Side-chain recognition between a minibinder and 7,8-dihydroneopterin aldolase

The target was 7,8-dihydroneopterin aldolase, an enzyme of folate biosynthesis: MEDIKRGDKLILRGLKFHGFHGVKPEERKLGQKFLVDVDAWMDLKAAGESDSLPDTISYTEIYRIAKEVLEGPSQNLLESVAQLIAYRALRKYTQISAIRVKVGKPHVAVQGPVDYLGVEIFRNRNDVSI

The starting design was a minibinder of 64 residues: SSRAEREKALPDLLEMARYYSGVLEKRKGTPDAAELKQMALEYIATKFGLTVAALKEIIKEEQQ

Modelled complex:
Amino acid sequence: MEDIKRGDKLILRGLKFHGFHGVKPEERKLGQKFLVDVDAWMDLKAAGESDSLPDTISYTEIYRIAKEVLEGPSQNLLESVAQLIAYRALRKYTQISAIRVKVGKPHVAVQGPVDYLGVEIFRNRNDVSI
Amino acid sequence: SSRAEREKALPDLLEMARYYSGVLEKRKGTPDAAELKQMALEYIATKFGLTVAALKEIIKEEQQ
Repeated sequence: MEDIKRGDKLILRGLKFHGFHGVKPEERKLGQKFLVDVDAWMDLKAAGESDSLPDTISYTEIYRIAKEVLEGPSQNLLESVAQLIAYRALRKYTQISAIRVKVGKPHVAVQGPVDYLGVEIFRNRNDVSI
Repeated sequence: SSRAEREKALPDLLEMARYYSGVLEKRKGTPDAAELKQMALEYIATKFGLTVAALKEIIKEEQQ
């Protein structure tokens, strides 16, 4: 049984990148701030017992994946941005059983009640095998 | 707009303005630098319901 709400996970919060994703001219030419959060579910018990780096995944490796996607080629949709992060993390690190990725646009010029608009996706290991 | 609404929005406006000031500084000297500056001003002004002239005055006052 997968228990992403209660299982061990790596946590990345408030990652900030300048990117050019979107379809509007301002988004493509000027770019904007993107906010990214990642949760990566994996067993952390062995690393907690061993205090050994090979028994875990450095959160800086997951940060690097997010950076490469956000600073890489422009995508039209946040759904595509989030999925690229999720797919690359799951394919690169077989220890990750599931991942949550949230991508938001805090500066987007829309009428809204909140600080930004965004997407949040969840993917598990079986999603990437297809 | 009310003074309370303007004061409530001012921190967000200034944060966005500072963000794009940094973006524009990195793009200084490119052929499209002037176009990008105007685009950023219009984008910020639209988000906060201002004219570009009013936005420029707010930014100027806060830098002093």

The site on the target comprised a helix bearing E26, K29 and L30, strands bearing H18, Q32 and K33, and loop residues from P106 to D115. The binder's first helix presented E15, M16, Y19, Y20 and V23 to the region around target H18, L30, K33 and H107. Its second helix lay against the target helix and reached the loop through Y43 and K47.

Every structure and binding outcome described here was computed, and none was measured. Each design made one edit to the incumbent, the best design up to that point.

1. P11A, in the binder's first helix, outperformed the starting design in silico. Neither proline nor alanine made a steady contact with the target, but nearby binder K8 gained a salt bridge to target D115. Proline lacks the backbone NH used in helical hydrogen bonding, so alanine may have let this stretch settle into a more favorable shape. The design became the incumbent.

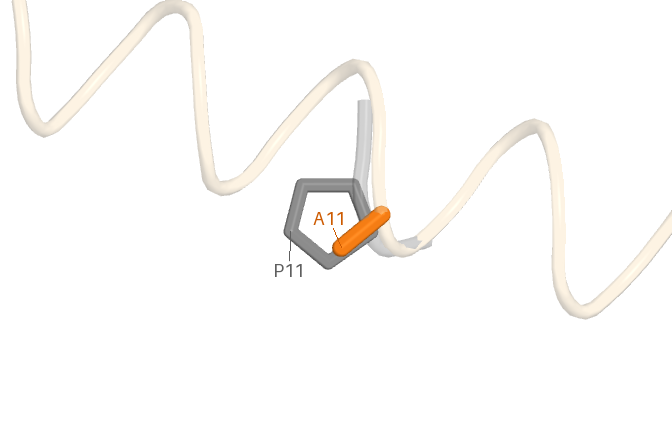
P11A is shown with the old side chain gray and the new one orange; target residues, blue in other close-ups, are too distant to be drawn. Throughout, dashed lines are the polar contacts of just the one model drawn; the text goes by what most predictions agree on, which may be fewer bonds.

2. With Y19Q, in the first helix, the design was predicted to bind far more weakly. The tyrosine had rested against target H18, Q32, K33 and H107, hydrogen-bonding to H18 and the K33 backbone. The glutamine variant could not be placed on the target with confidence, which suggested that a flexible amide was a poor substitute for the broad ring. The edit was discarded.

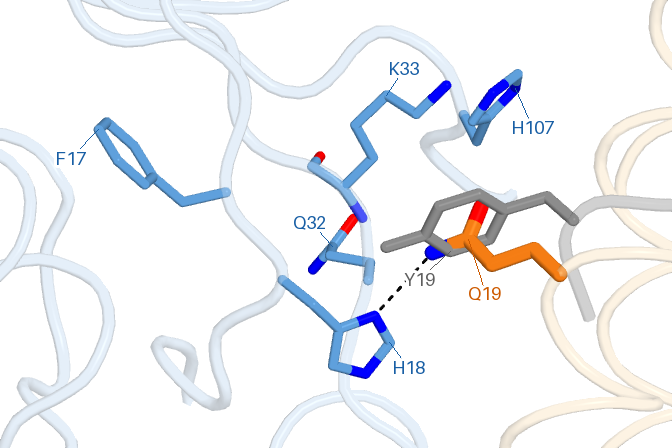
Y19Q is shown with target F17, H18, Q32, K33 and H107.

3. M16Y, also in the first helix, underperformed the incumbent in silico. Methionine had packed against target H107, whereas tyrosine only grazed V108. Binder Y43 lost its hydrogen bond to the target A109 backbone, and binder K47 lost contact with target H107 and the V108 backbone. The rigid ring probably fitted less well beside the loop than the pliable methionine, which was retained.

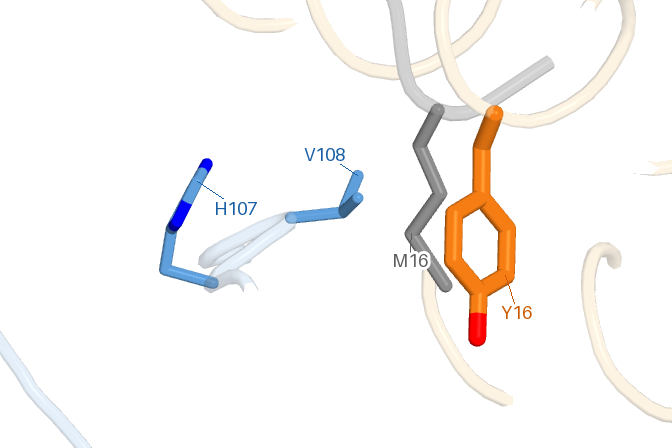
M16Y is shown beside target H107 and V108.

4. Y19S made a much poorer predicted binder and was rejected. In place of the tyrosine's extensive packing and hydrogen bonds, serine made only glancing contact with target K33 and H107. Serine also carries a hydroxyl, but it presumably held that group too close to the binder's helix to reach the same partners.

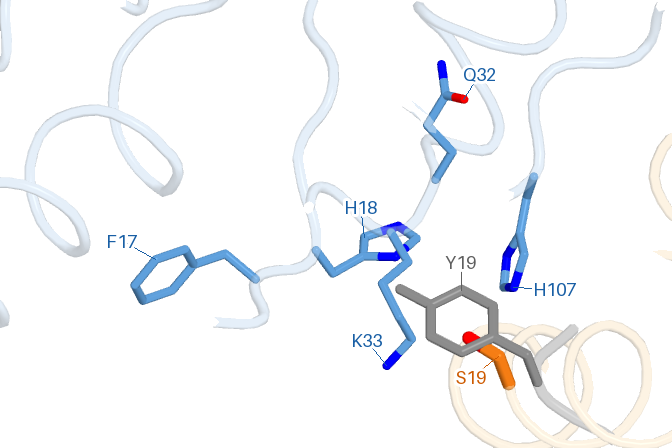
Y19S appears among target F17, H18, Q32, K33 and H107.

5. Y43D, in the second helix, left predicted binding about the same. Aspartate still packed against target E26 and A109, but it gave up the hydrogen bond to the A109 backbone and set a negative charge near that of E26. Binder K47 also lost its packing against target A109. The contacts did not explain why these changes cost so little. The incumbent stood.

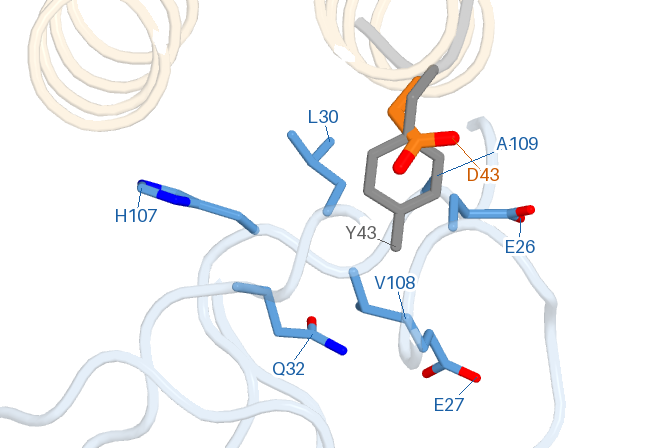
Y43D is shown with target E26, E27, L30, Q32 and H107 to A109.

6. The modelled interface improved with Y43K. Lysine preserved the packing against target E26 and A109, and exchanged the tyrosine's bond to the A109 backbone for a salt bridge to E26 and a hydrogen bond to Q32. These polar gains apparently outweighed the packing lost between binder M39 and target L30, and between binder K47 and target A109. The new incumbent carried both P11A and Y43K.

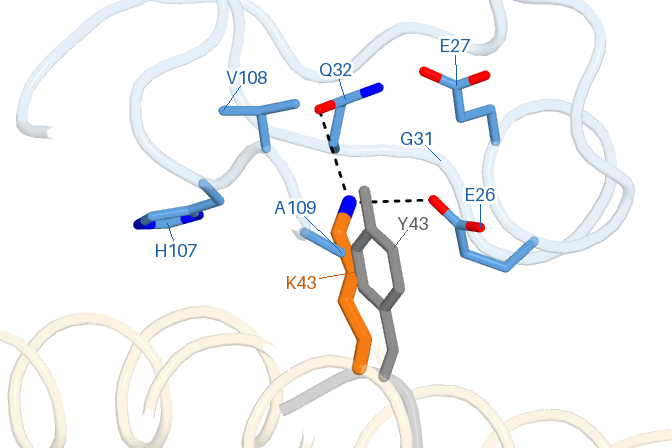
Y43K is shown with target E26, E27, G31, Q32 and H107 to A109.

7. Y20R, in the first helix, underperformed by a wide margin in silico. Tyrosine had lain against target L30 and Q32 and hydrogen-bonded to the G31 backbone. With arginine, no reliable arrangement of the complex emerged. A flexible, charged side chain may have been ill suited to the partly nonpolar surface that the ring had covered, and the tyrosine was kept.

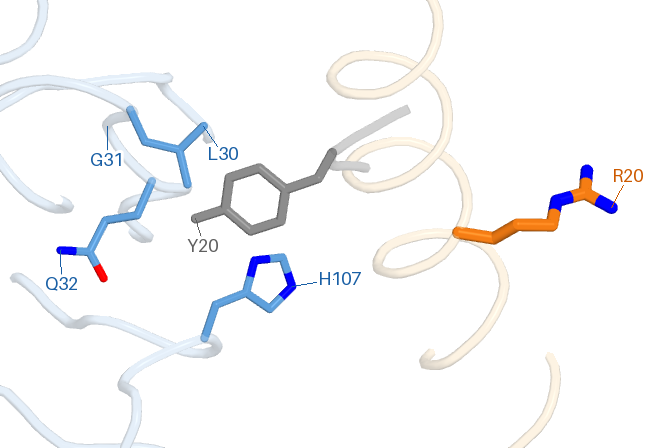
Y20R, laid onto the incumbent's pose, is shown with target L30, G31, Q32 and H107.

8. K47R, in the second helix, roughly matched the incumbent in silico. Arginine kept the lysine's hydrogen bonds to the backbone of target V108 and V114 and also bonded to that of P106, but no longer packed against H107. That histidine instead gained packing from binder Y20 and a backbone hydrogen bond from binder K43. Either long donor seemed to suit the loop, and the edit was not adopted.

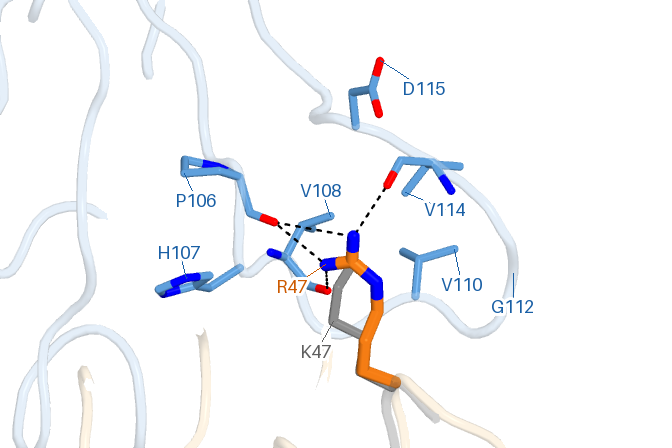
K47R appears beside target loop residues including P106, H107, V108 and V114.

9. After Y19F, the modelled interface deteriorated. Phenylalanine preserved the packing against target H18, Q32, K33 and H107, but the hydrogen bonds to H18 and the K33 backbone disappeared with the hydroxyl. The penalty was smaller than for glutamine or serine, implying that ring and hydroxyl each contributed. Binder Y19 remained.

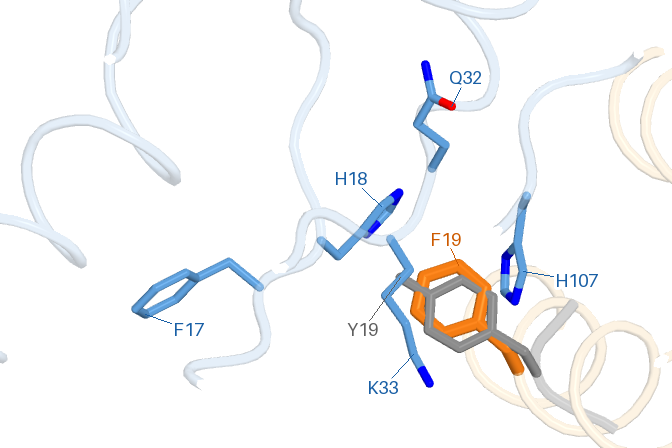
Y19F is shown against target F17, H18, Q32, K33 and H107.

10. E57K, in the third helix, made no appreciable difference to predicted binding. Neither glutamate nor lysine engaged the target steadily, so the reversed charge probably had no partner to attract or repel. The edit was not carried forward.

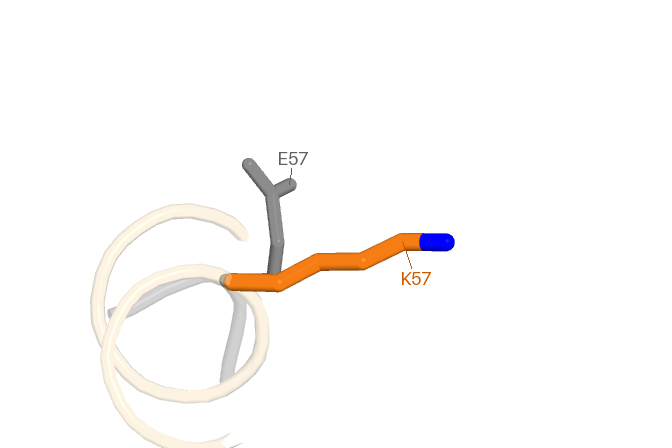
E57K is shown with no target residue near enough to be drawn.

11. The design bearing Y19D was predicted to bind much more weakly and was set aside. Aspartate formed a salt bridge with target K33 and a hydrogen bond to H107, but the tyrosine's packing and hydrogen bonds were gone. Binder E15, R27 and M39 also lost their respective contacts with target H107, the K29 backbone and P25. A complementary charge seemed unable to compensate for the missing ring.

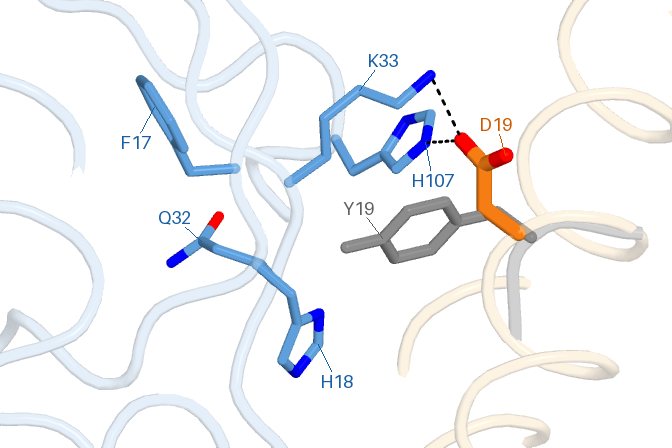
Y19D appears with target F17, H18, Q32, K33 and H107.

12. Predicted binding held steady with V23I, in the first helix. Isoleucine leaned on target H18 as valine had, and binder K47 regained its packing against target A109. The position appeared to have room for a slightly larger branched side chain without rewarding it, so valine stayed.

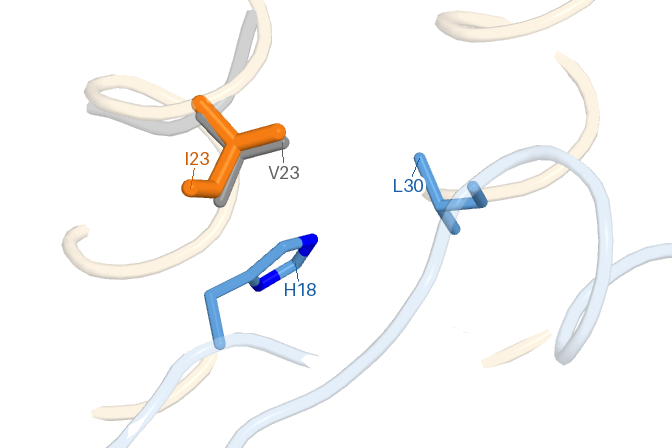
V23I is shown beside target H18 and L30.

13. A40D, in the second helix, produced a far poorer predicted binder. Alanine had sat against target L30, and the aspartate variant yielded no trustworthy model of the complex. A larger, charged group pressed against leucine would probably crowd the contact and shed water without gaining a polar partner. The incumbent kept its alanine.

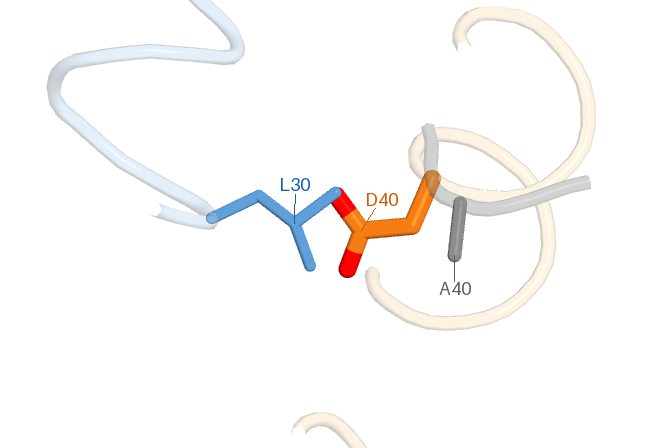
A40D, laid onto the incumbent's pose, is shown with target L30.

14. E15S, in the first helix, performed on a par with the incumbent in silico. Glutamate had formed a salt bridge with target K33 and a hydrogen bond to H107, while serine made no lasting contact. Binder K43 gained packing against target H107 and lost it against E26. The glutamate's bonds may have been worth little, as is common where water competes for polar groups. The edit was not taken up.

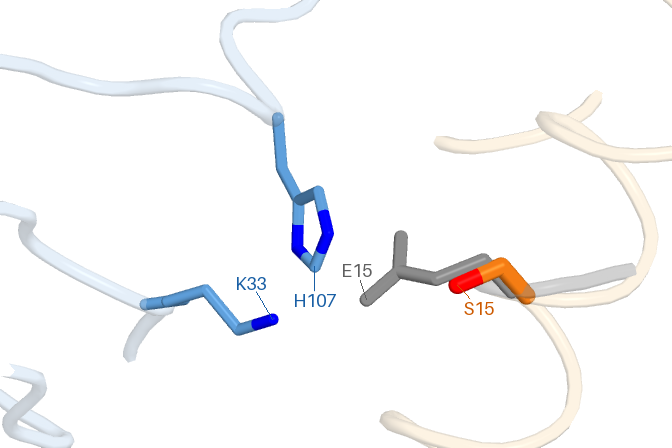
E15S is shown near target K33 and H107.

15. K43F underperformed in silico. Phenylalanine packed against target E26, L30 and A109, but could not reproduce the lysine's salt bridge to E26 or its hydrogen bond to Q32. Lysine had now surpassed both aromatic residues, which pointed to those polar bonds as its advantage, although the tolerance of aspartate argued against charge as the whole explanation. Binder K43 was retained.

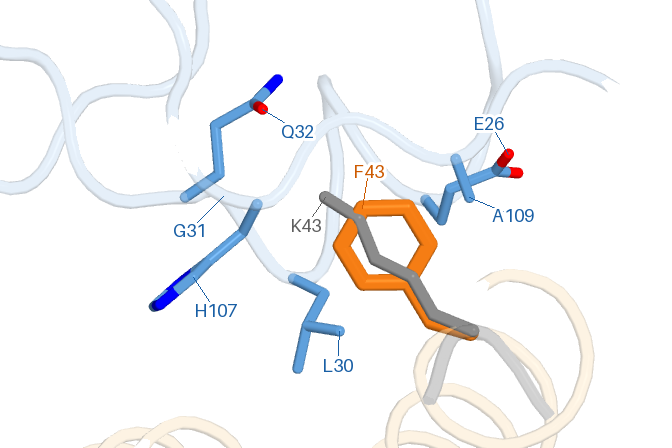
K43F appears among target E26, L30, G31, Q32, H107 and A109.

16. E35L, in the second helix, was about neutral for predicted binding. The salt bridge to target K29 gave way to a faint contact from leucine. Binder Y20 traded its hydrogen bond to the target G31 backbone for one to H107, and both Y20 and binder K43 gained packing against that histidine. Either the bridge mattered little or these shifts offset its loss. The incumbent was unchanged.

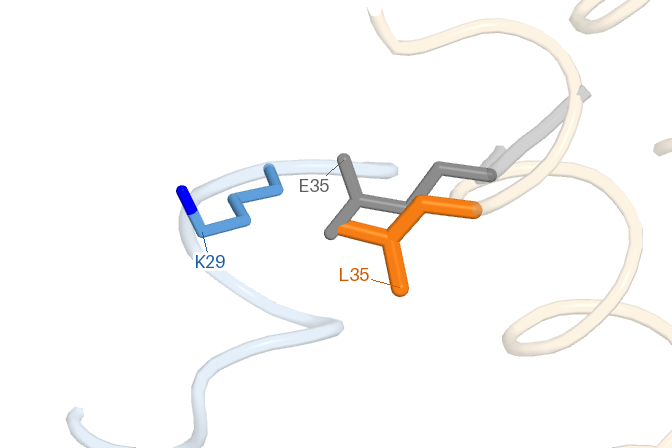
E35L is shown beside target K29.

17. Y19Q, now made in the incumbent carrying K43, caused the modelled interface to deteriorate sharply. Of the tyrosine's contacts, glutamine kept only the packing against target K33. Binder K47 gained a hydrogen bond to the target P106 backbone, while target D115 lost its salt bridge to binder K8 and its proximity to the like charge of binder D12. The result supported the earlier inference that an amide could not replace the ring, and the edit was dropped.

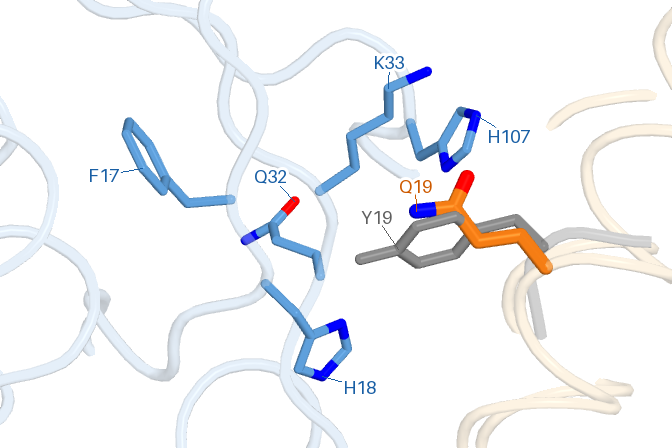
Y19Q is shown among target F17, H18, Q32, K33 and H107.

The best design overall came from the sixth trial and combined P11A with Y43K. Its interface was modelled with confidence, and it was predicted to bind more tightly than the starting design.

Its sequence was: SSRAEREKALADLLEMARYYSGVLEKRKGTPDAAELKQMALEKIATKFGLTVAALKEIIKEEQQ

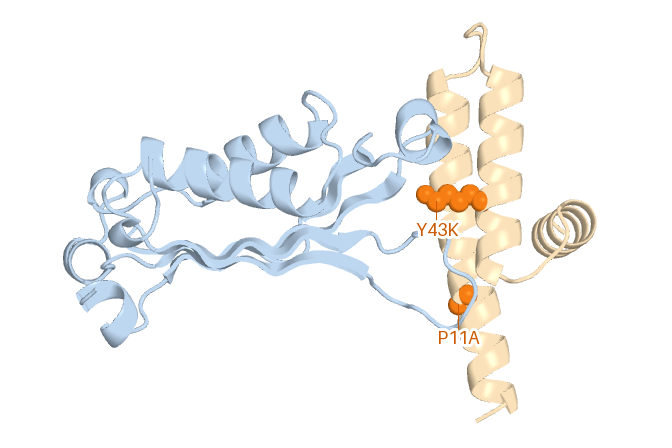
The whole final complex is shown with the target pale blue, the binder pale orange and the side chains changed by P11A and Y43K as orange spheres.

The predictions favored a binder anchored by tyrosine at position 19, its ring against target H18, Q32, K33 and H107 and its hydroxyl available for hydrogen bonding. Around target L30, they preferred tyrosine to arginine at binder position 20 and a small, nonpolar alanine to aspartate at 40. Flexible methionine at binder position 16 suited target H107. Lysine was the best residue tried at 43, where it reached target E26 and Q32, and either lysine or arginine at 47 served the backbone of the target loop. Alanine was preferred to proline at binder position 11, despite making no steady contact.

Binder positions 15, 23, 35 and 57 tolerated the edits tried without benefiting from them. The changes the predictions disfavored most were small or non-aromatic polar residues at 19 and the charged replacements at 20 and 40, followed by removal of the hydroxyl at 19 and aromatic rings at 16 or 43.